# Fitting a nanobody to uridylate kinase

An aspartate on a loop of uridylate kinase marks this binding site, next to a patch of nonpolar side chains from strands and a helix. The binder is a nanobody of 115 residues. Predictions, rather than measurements, supply every structure and outcome in this document.

Target sequence: MSIDSKPVPKDISVIFVLGGPGVGKGTQCARMVKDYGFVHLSAGDLLRAEQNRKGSEFGELIKKYIAEGLIVPQEITIQLLKNAILEHYYTKETSKQSKKFLVDGFPRKMDQAITFEKEITPSKVVLFFDCSEDIMLTRLMERAKTSGREDDNIESIKKRFKTFVETSMPVVEYFEKMDKVVKIDCAKSVDEVYEEVKAALKNYE

Starting nanobody: QLQLVESGGGLVQAGGSMRLSCAASRNIKDYSMGWHRQAPGKQRELVAKIVAGFTTYADSVKGRFTISRDNTKNTVYLQMNSLKVEDTAVYYCAAVEHASIERYWGQGTQVTVSS

Co-folded model of the target and the binder:
């Protein structure tokens, strides 16, 4: 039986990791993987990998949507996440298997949130890395010094922040109605933010 | 329907400690649980919540209050230390069922902190 035809496991847990551009989600996720054994699934990385995969039925569609600045249709993104979960669950040796997943950069629209929870699994909690646009801009500008193109980065960052507010904040608000959102204040050092993450994770089930 | 019953409230001197309990009528594993309080003439405010083991506290109680849950007893606790007169309020247990987004409230328990 191929992996694609196997049932979605019911004994996994999913944390959605959300936040605007430049909040440092990736750094925090990498530490959580190392310290707690989560499997980190980045929706962006999965889409980029599929875009470049030889023989991909979706690669050209993904390229088109990304080139036009559009969010890829939910069916594609959810299928990539599902495939990654199934592959990890059914092909990893027991000693390396983790049933705890961080889903980073997803959901970014309400349809994605509703469909993922219906077809795969309800999230256990939503970690929302929260900081002001000014702080996000400052951090991204510091990182952009290695690129030498600060003006281009500023315009792109503001556009990504606008998109986040318009499409992703409604998702955060939806989960807030469930009291499932844990806000992590990102207006401090990477180490201090991670101490808050660790304190919040103390009894993660 | 989920029923919530608070206990453990009463009169305590400032600087003292008190533990509130909230007994649920059924399994609370897939619920977000919390404590809210309402002081006279004030709006009800969140004090603490716990979801999937993650905890969140109001700034006014950080370091003094601890929320915990025992799923085997279907009970949520609020340990309140270093109590202040401004902590005087009716404390309510709250639960949100994730599947339905339904919110349930207990009847409340009075906590009175005297100087």
């Amino acid at each position: 039986m191929s992996i694609d035809s196997k049932p979605v496991p019911k004994d996994i847990s999913v944390i959605f990791v959300l936040g605007g551009p430049g909040v440092g989600k990736g750094t925090q996720c990498a530490r959580m993987v190392k310290d707690y054994g989560f499997v980190h699934l980045s929706a962006g990385d999965l889409l980029r990998a599929e875009q470049n995969r030889k023989g991909s039925e979706f690669g050209e569609l993904i390229k088109k949507y990304i080139a036009e600045g559009l969010i890829v249709p939910q069916e594609i993104t959810i299928q990539l996440l599902k495939n990654a979960i199934l592959e990890h669950y059914y092909t990893k040796e027991t000693s390396k298997q983790s049933k705890k997943f961080l889903v980073d950069g997803f959901p970014r629209k309400m349809d994605q949130a509703i469909t993922f929870e219906k077809e795969i699994t309800p999230s256990k909690v939503v970690l929302f890395f929260d900081c002001s646009e000014d702080i996000m801009l400052t951090r991204l500008m510091e990182r952009a010094k290695t690129s030498g193109r600060e003006d281009d980065n500023i315009e792109s960052i503001k556009k990504r922040f606008k998109t986040f507010v318009e499409t992703s904040m409604p998702v955060v608000e939806y989960f807030e109605k469930m009291d499932k959102v844990v806000k992590i204040d990102c207006a401090k050092s990477v180490d201090e933010v991670y101490e808050e993450v660790k304190a919040a994770l103390k009894n993660y089930e | 329907q989920l029923q919530l019953v608070e206990s453990g409230g009463g009169l305590v001197q400032a600087g003292g400690s008190m533990r509130l309990s909230c007994a649920a009528s059924r399994n609370i594993k897939d619920y977000s649980m919390g404590w809210h309080r309402q002081a006279p003439g004030k709006q009800r405010e969140l004090v603490a919540k716990i979801v999937a083991g993650f905890t969140t506290y109001a700034d006014s109680v950080k370091g003094r209050f601890t929320i915990s849950r025992d799923n085997t007893k279907n009970t949520v606790y609020l340990q309140m230390n270093s109590l202040k007169v401004e902590d005087t309020a009716v404390y309510y247990c709250a639960a949100v069922e994730h599947a339905s987004i339904e919110r349930y409230w207990g009847q409340g328990t009075q906590v009175t902190v005297s100087s």

Residues are numbered sequentially along each chain, not by an antibody scheme. Every edit is in the binder. Each variant is built on, and compared with, the running best, which begins as the starting design and changes only when a variant outranks it.

## F54V

Does F54V weaken the predicted interaction with the target?

Result: Yes, greatly. In CDR2, F54 lies against target I15, V125, L127, V182, A200, L201 and Y204. The variant has no reliable pose, but valine is probably too small to cover this hydrophobic patch.

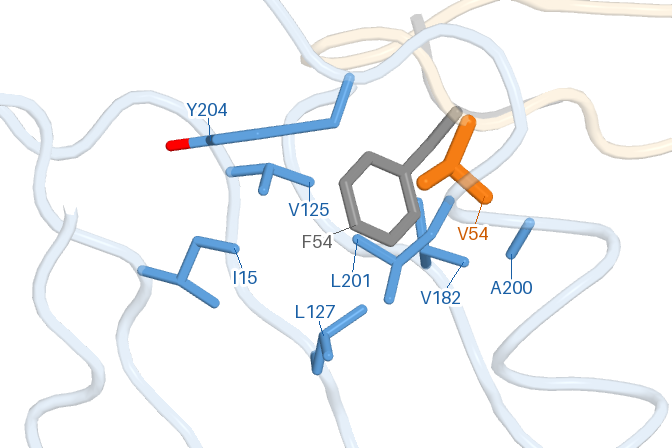
F54V laid onto the earlier pose, with the old side chain gray, the new one orange, and target residues including I15, V125 and L201 blue. Dashes in these pictures mark polar contacts in a single prediction; the text follows the consensus of the predictions, so the two can differ.

## I101T

Does I101T tend to improve or spoil modelled binding?

Result: It tends to spoil it. I101 in CDR3 rests on the target's helical K177 and M178. The variant cannot be placed confidently; threonine's hydroxyl may suit their nonpolar carbons poorly.

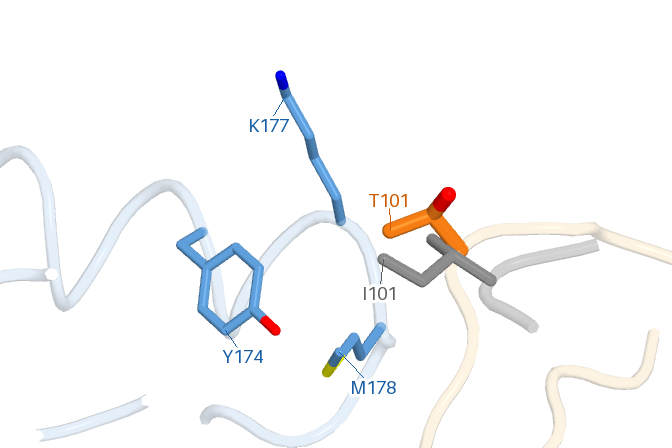
I101T beside target Y174, K177 and M178.

## S32T and T55R

If you tried S32T with T55R, what would you anticipate?

Result: A predicted decline. S32 in CDR1 hydrogen-bonds to the backbone of target M178 and D179, while T55 in CDR2 grazes target A200. Both side chains grow and could crowd the interface, but the pose is uncertain and neither edit is isolated.

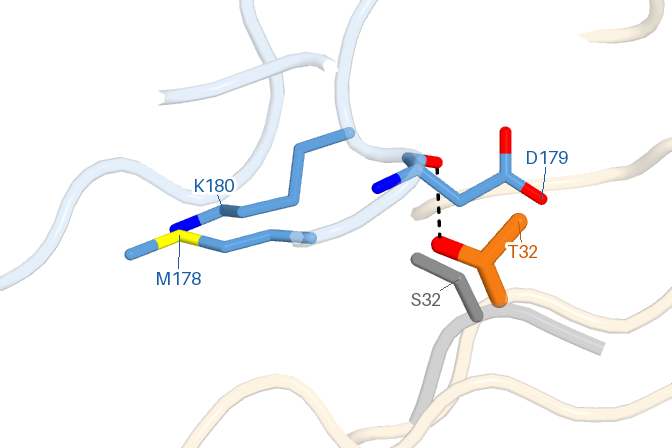
S32T beside target M178, D179 and K180.

## A52Q and H98W

Do A52Q and H98W together weaken the computed interaction?

Result: Yes, they weaken it. A52 in CDR2 touches target K124 and Y204 and shares a backbone hydrogen bond with target E205. H98 in CDR3 leans on target K180. Added bulk at either position could be responsible, though no dependable pose shows this.

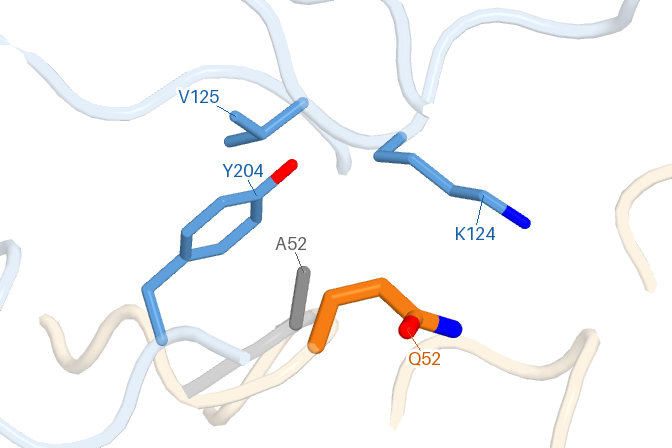
A52Q beside target K124, V125 and Y204.

## I101L

Is I101L expected to improve or spoil binding?

Result: It is expected to spoil it. Leucine matches isoleucine in size and greasiness, yet finds no settled placement against target K177 and M178. Shape may matter here, since isoleucine branches at the beta carbon and leucine farther out.

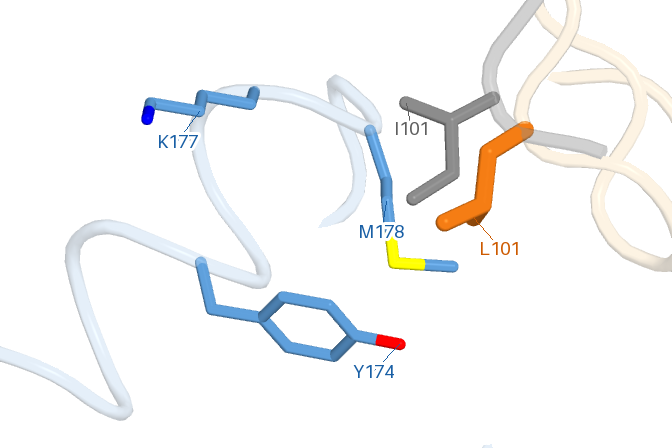
I101L beside target Y174, K177 and M178.

## S32K

What outcome would you anticipate from S32K?

Result: A steep predicted decline. The small serine tucks against target D179 and bonds to the backbone there. Lysine's charge complements aspartate, but its length probably does not fit; the variant's pose is unresolved.

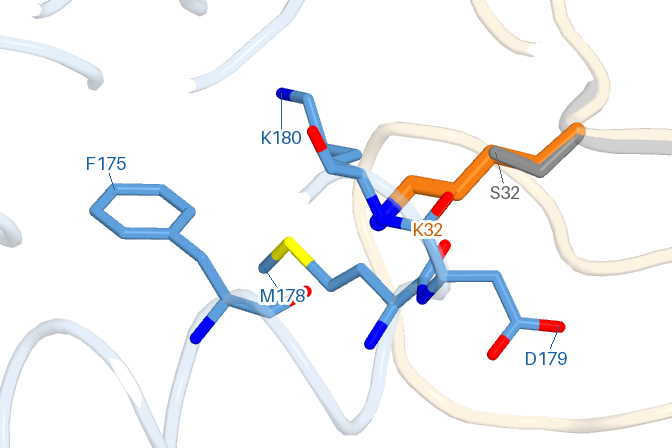
S32K laid onto the earlier pose, with target M178, D179 and K180.

## A52L

Does A52L weaken the modelled interaction?

Result: Yes, severely. Alanine reaches target K124 and Y204 with only a methyl group, its backbone close to target E205. Leucine may push CDR2 away, although there is no trustworthy pose to check.

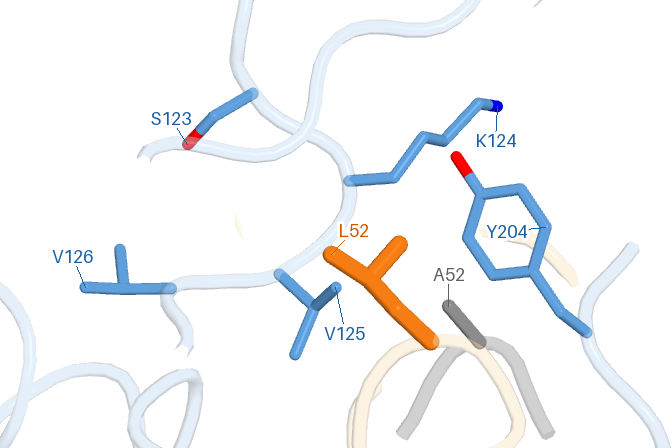
A52L laid onto the earlier pose, with target K124, V125 and Y204.

## H98Y

Could you say whether H98Y improves or spoils predicted binding?

Result: It spoils it badly. Histidine sits against target K180, whereas the tyrosine variant lacks a convincing placement. The longer aromatic side chain may be a poor fit.

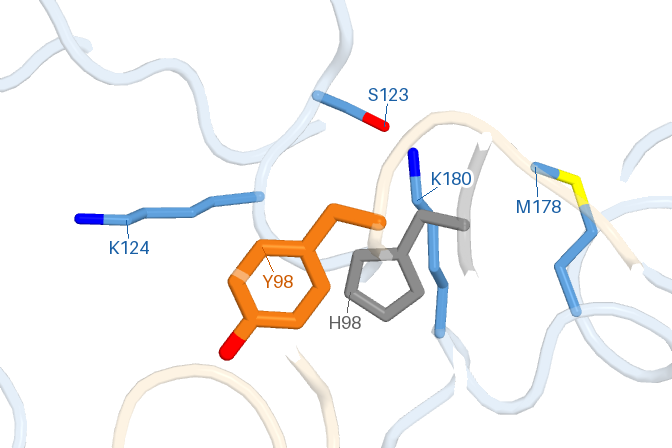
H98Y beside target K124, M178 and K180.

## R103F

If you tried R103F, what would you expect?

Result: A large computed decline. R103 in CDR3 forms a salt bridge with target D179, which uncharged phenylalanine cannot do. That loss is a plausible cause, though the new pose is uncertain.

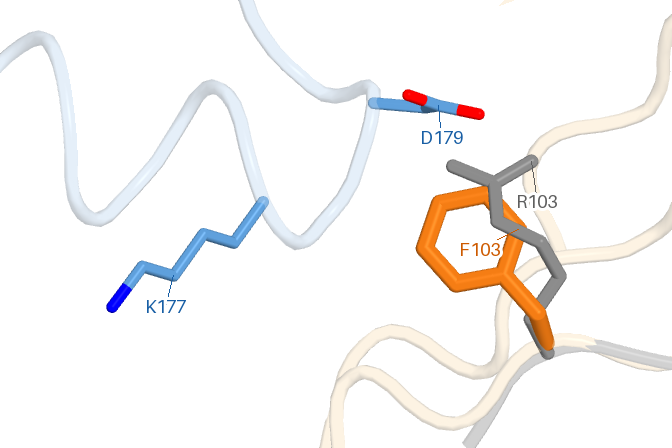
R103F laid onto the earlier pose, with target K177 and D179.

## D30W

Does D30W weaken the predicted interaction?

Result: Yes, sharply. D30 in CDR1 has no consistent target contact and the variant has no reliable pose, so the contacts do not explain the loss.

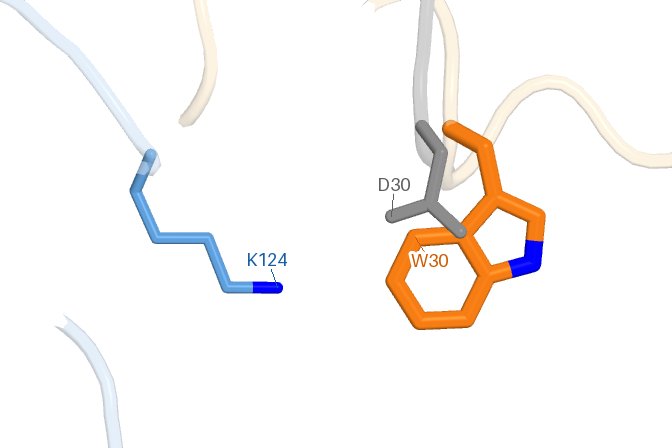
D30W laid onto the earlier pose, with target K124.

## T56Q

Does T56Q tend to improve or spoil computed binding?

Result: It improves it greatly, and T56Q joins the running best. T56 in CDR2 only brushes target V182. Glutamine lies along target V182 and K183 and hydrogen-bonds to the K183 backbone, suggesting that its extra reach brings an amide to this strand. Binder K62 also gains a salt bridge with target E196. Meanwhile, binder A52 loses target Y204 and E205, and binder F54 loses target V182.

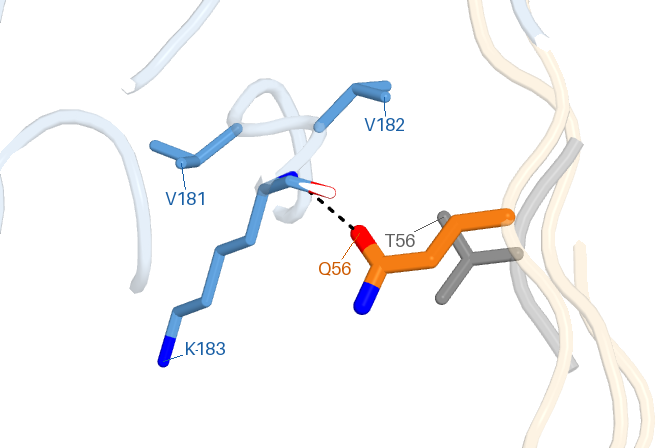
T56Q beside target V181, V182 and K183.

## V51N

What would you anticipate from V51N?

Result: A predicted decline. V51 in CDR2 nestles against target V125 and K180. Asparagine keeps the latter contact but trades the former for a hydrogen bond to the target's K124 backbone. Neighbouring contacts shift both ways, with binder K49 losing its bond to target V181. The new polar contact apparently does not repay the disturbance.

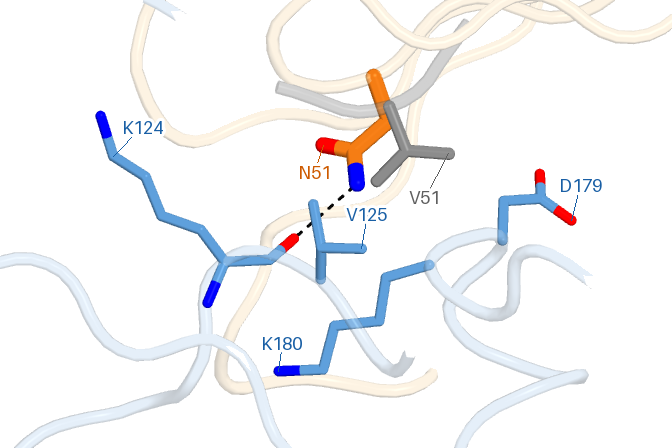
V51N beside target K124, V125 and K180.

## H98Q

Does H98Q weaken the modelled interaction?

Result: Yes, greatly. In the running best, H98 presses on target M178 and K180; glutamine merely skims target K124 and K180. Binder S32 and I101 also lose target M178, and binder Q56 no longer packs against target K183. Histidine's compact ring may brace this region.

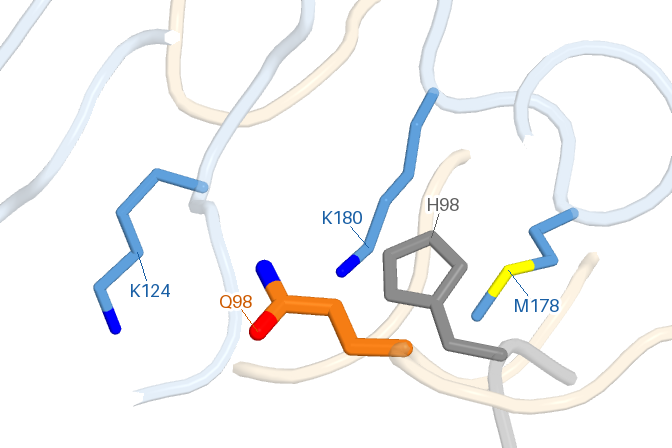
H98Q beside target K124, M178 and K180.

## S32K in the Q56 background

With binder Q56 present, does S32K improve or spoil predicted binding?

Result: It again spoils it severely. Serine's bonds to the backbone of target M178 and D179 give way to an uncertain pose, consistent with too little room for lysine.

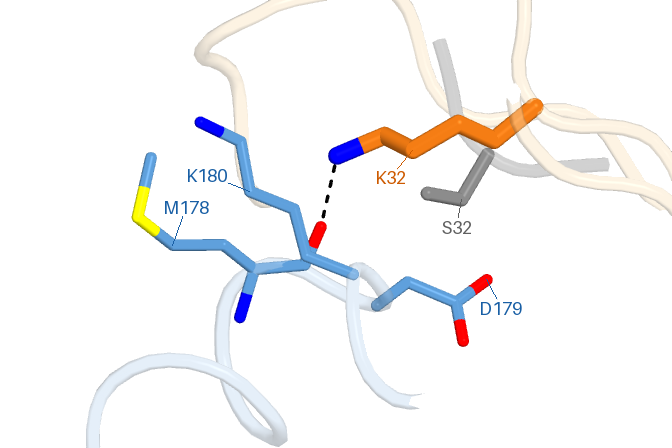
S32K beside target M178, D179 and K180.

## K29E and I101V

If you tried K29E with I101V, what would you anticipate?

Result: A predicted improvement, and both edits are carried forward. Position 29 in CDR1 makes no lasting target contact before or after. Valine, nonpolar and beta-branched like isoleucine, still meets target K177 and M178. These contacts do not explain the gain, and neither edit can be credited alone.

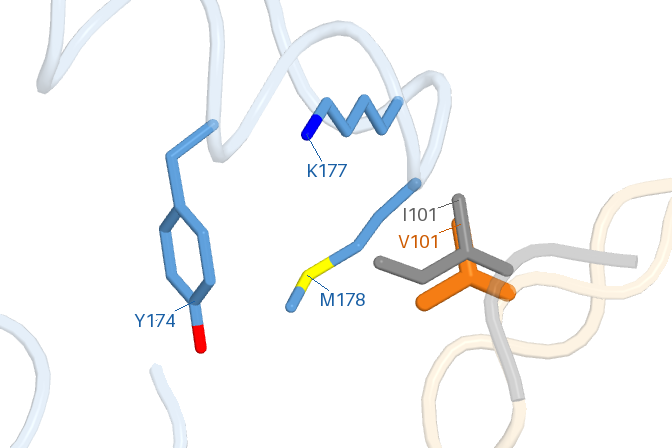
I101V beside target Y174, K177 and M178.

## V101T

Does V101T weaken the computed interaction?

Result: Yes, by a wide margin. Threonine keeps target K177 but loses target M178, to which binder S32 also stops bonding. Because threonine is shaped much like valine, its polarity is the likely problem.

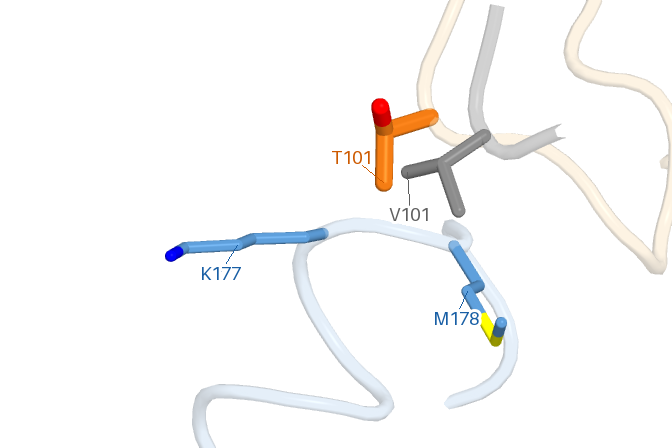
V101T beside target K177 and M178.

## G53M

Is G53M expected to improve or spoil binding?

Result: It is expected to improve it, and the edit is kept. G53 in CDR2 hardly reaches target A200, N203 and Y204. Methionine extends to target I15, F38, K100, L201 and Y204, probably burying nonpolar surface that glycine leaves open. Among other shifts, binder D30 gains a salt bridge with target K124, while binder F54 loses target Y204 and binder S32 its bond to target M178.

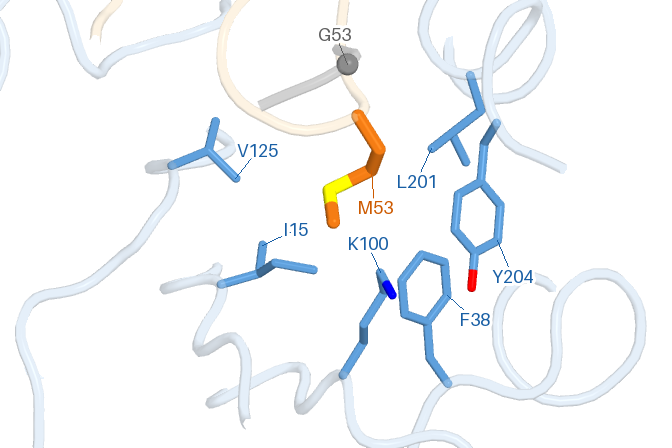
G53M beside target I15, F38, K100, L201 and Y204.

## H98L and R103K

What would you anticipate from H98L with R103K?

Result: A large predicted decline. Leucine keeps histidine's contact with target K180 and adds target K124. Lysine forms a salt bridge with target D179, which binder R103 by now only grazes. These apparent gains do not explain the result, and the edits' effects cannot be separated.

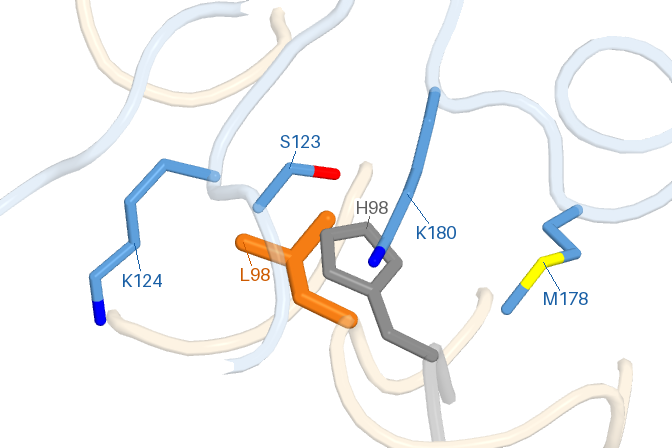
H98L beside target K124, M178 and K180.

## What this target wants

The overall best carries K29E, G53M, T56Q and I101V. It ranks far above the start, with a confidently predicted interface.

Final nanobody: QLQLVESGGGLVQAGGSMRLSCAASRNIEDYSMGWHRQAPGKQRELVAKIVAMFTQYADSVKGRFTISRDNTKNTVYLQMNSLKVEDTAVYYCAAVEHASVERYWGQGTQVTVSS

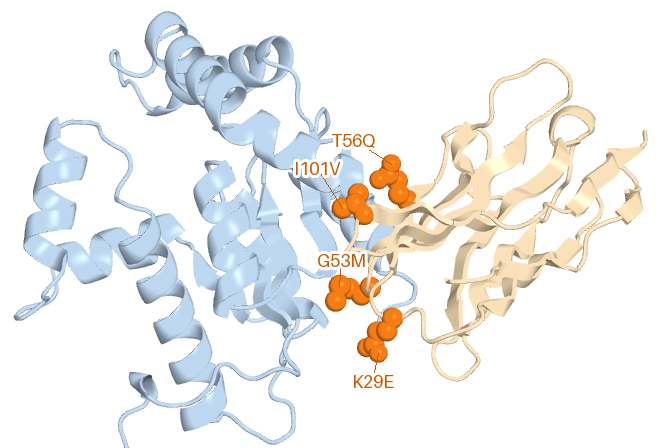
The final complex, with the target pale blue, the binder pale orange, and side chains that differ from the start as orange spheres.

In CDR2, the predictions favor large hydrophobic side chains, M53 and F54, over the target patch around I15 and L201. Beside them, they favor nonpolar V51, small A52, and Q56 reaching the target's K183 backbone.

Around target M178, D179 and K180, they favor a small hydrogen-bonding serine at binder position 32, histidine at 98, and a nonpolar, beta-branched residue at 101. Binder D30 and R103 are best retained, though the evidence is limited.

The predictions disfavor shrinking binder F54, adding bulk at 32 or 52, placing polar groups at 51 or 101, and replacing H98.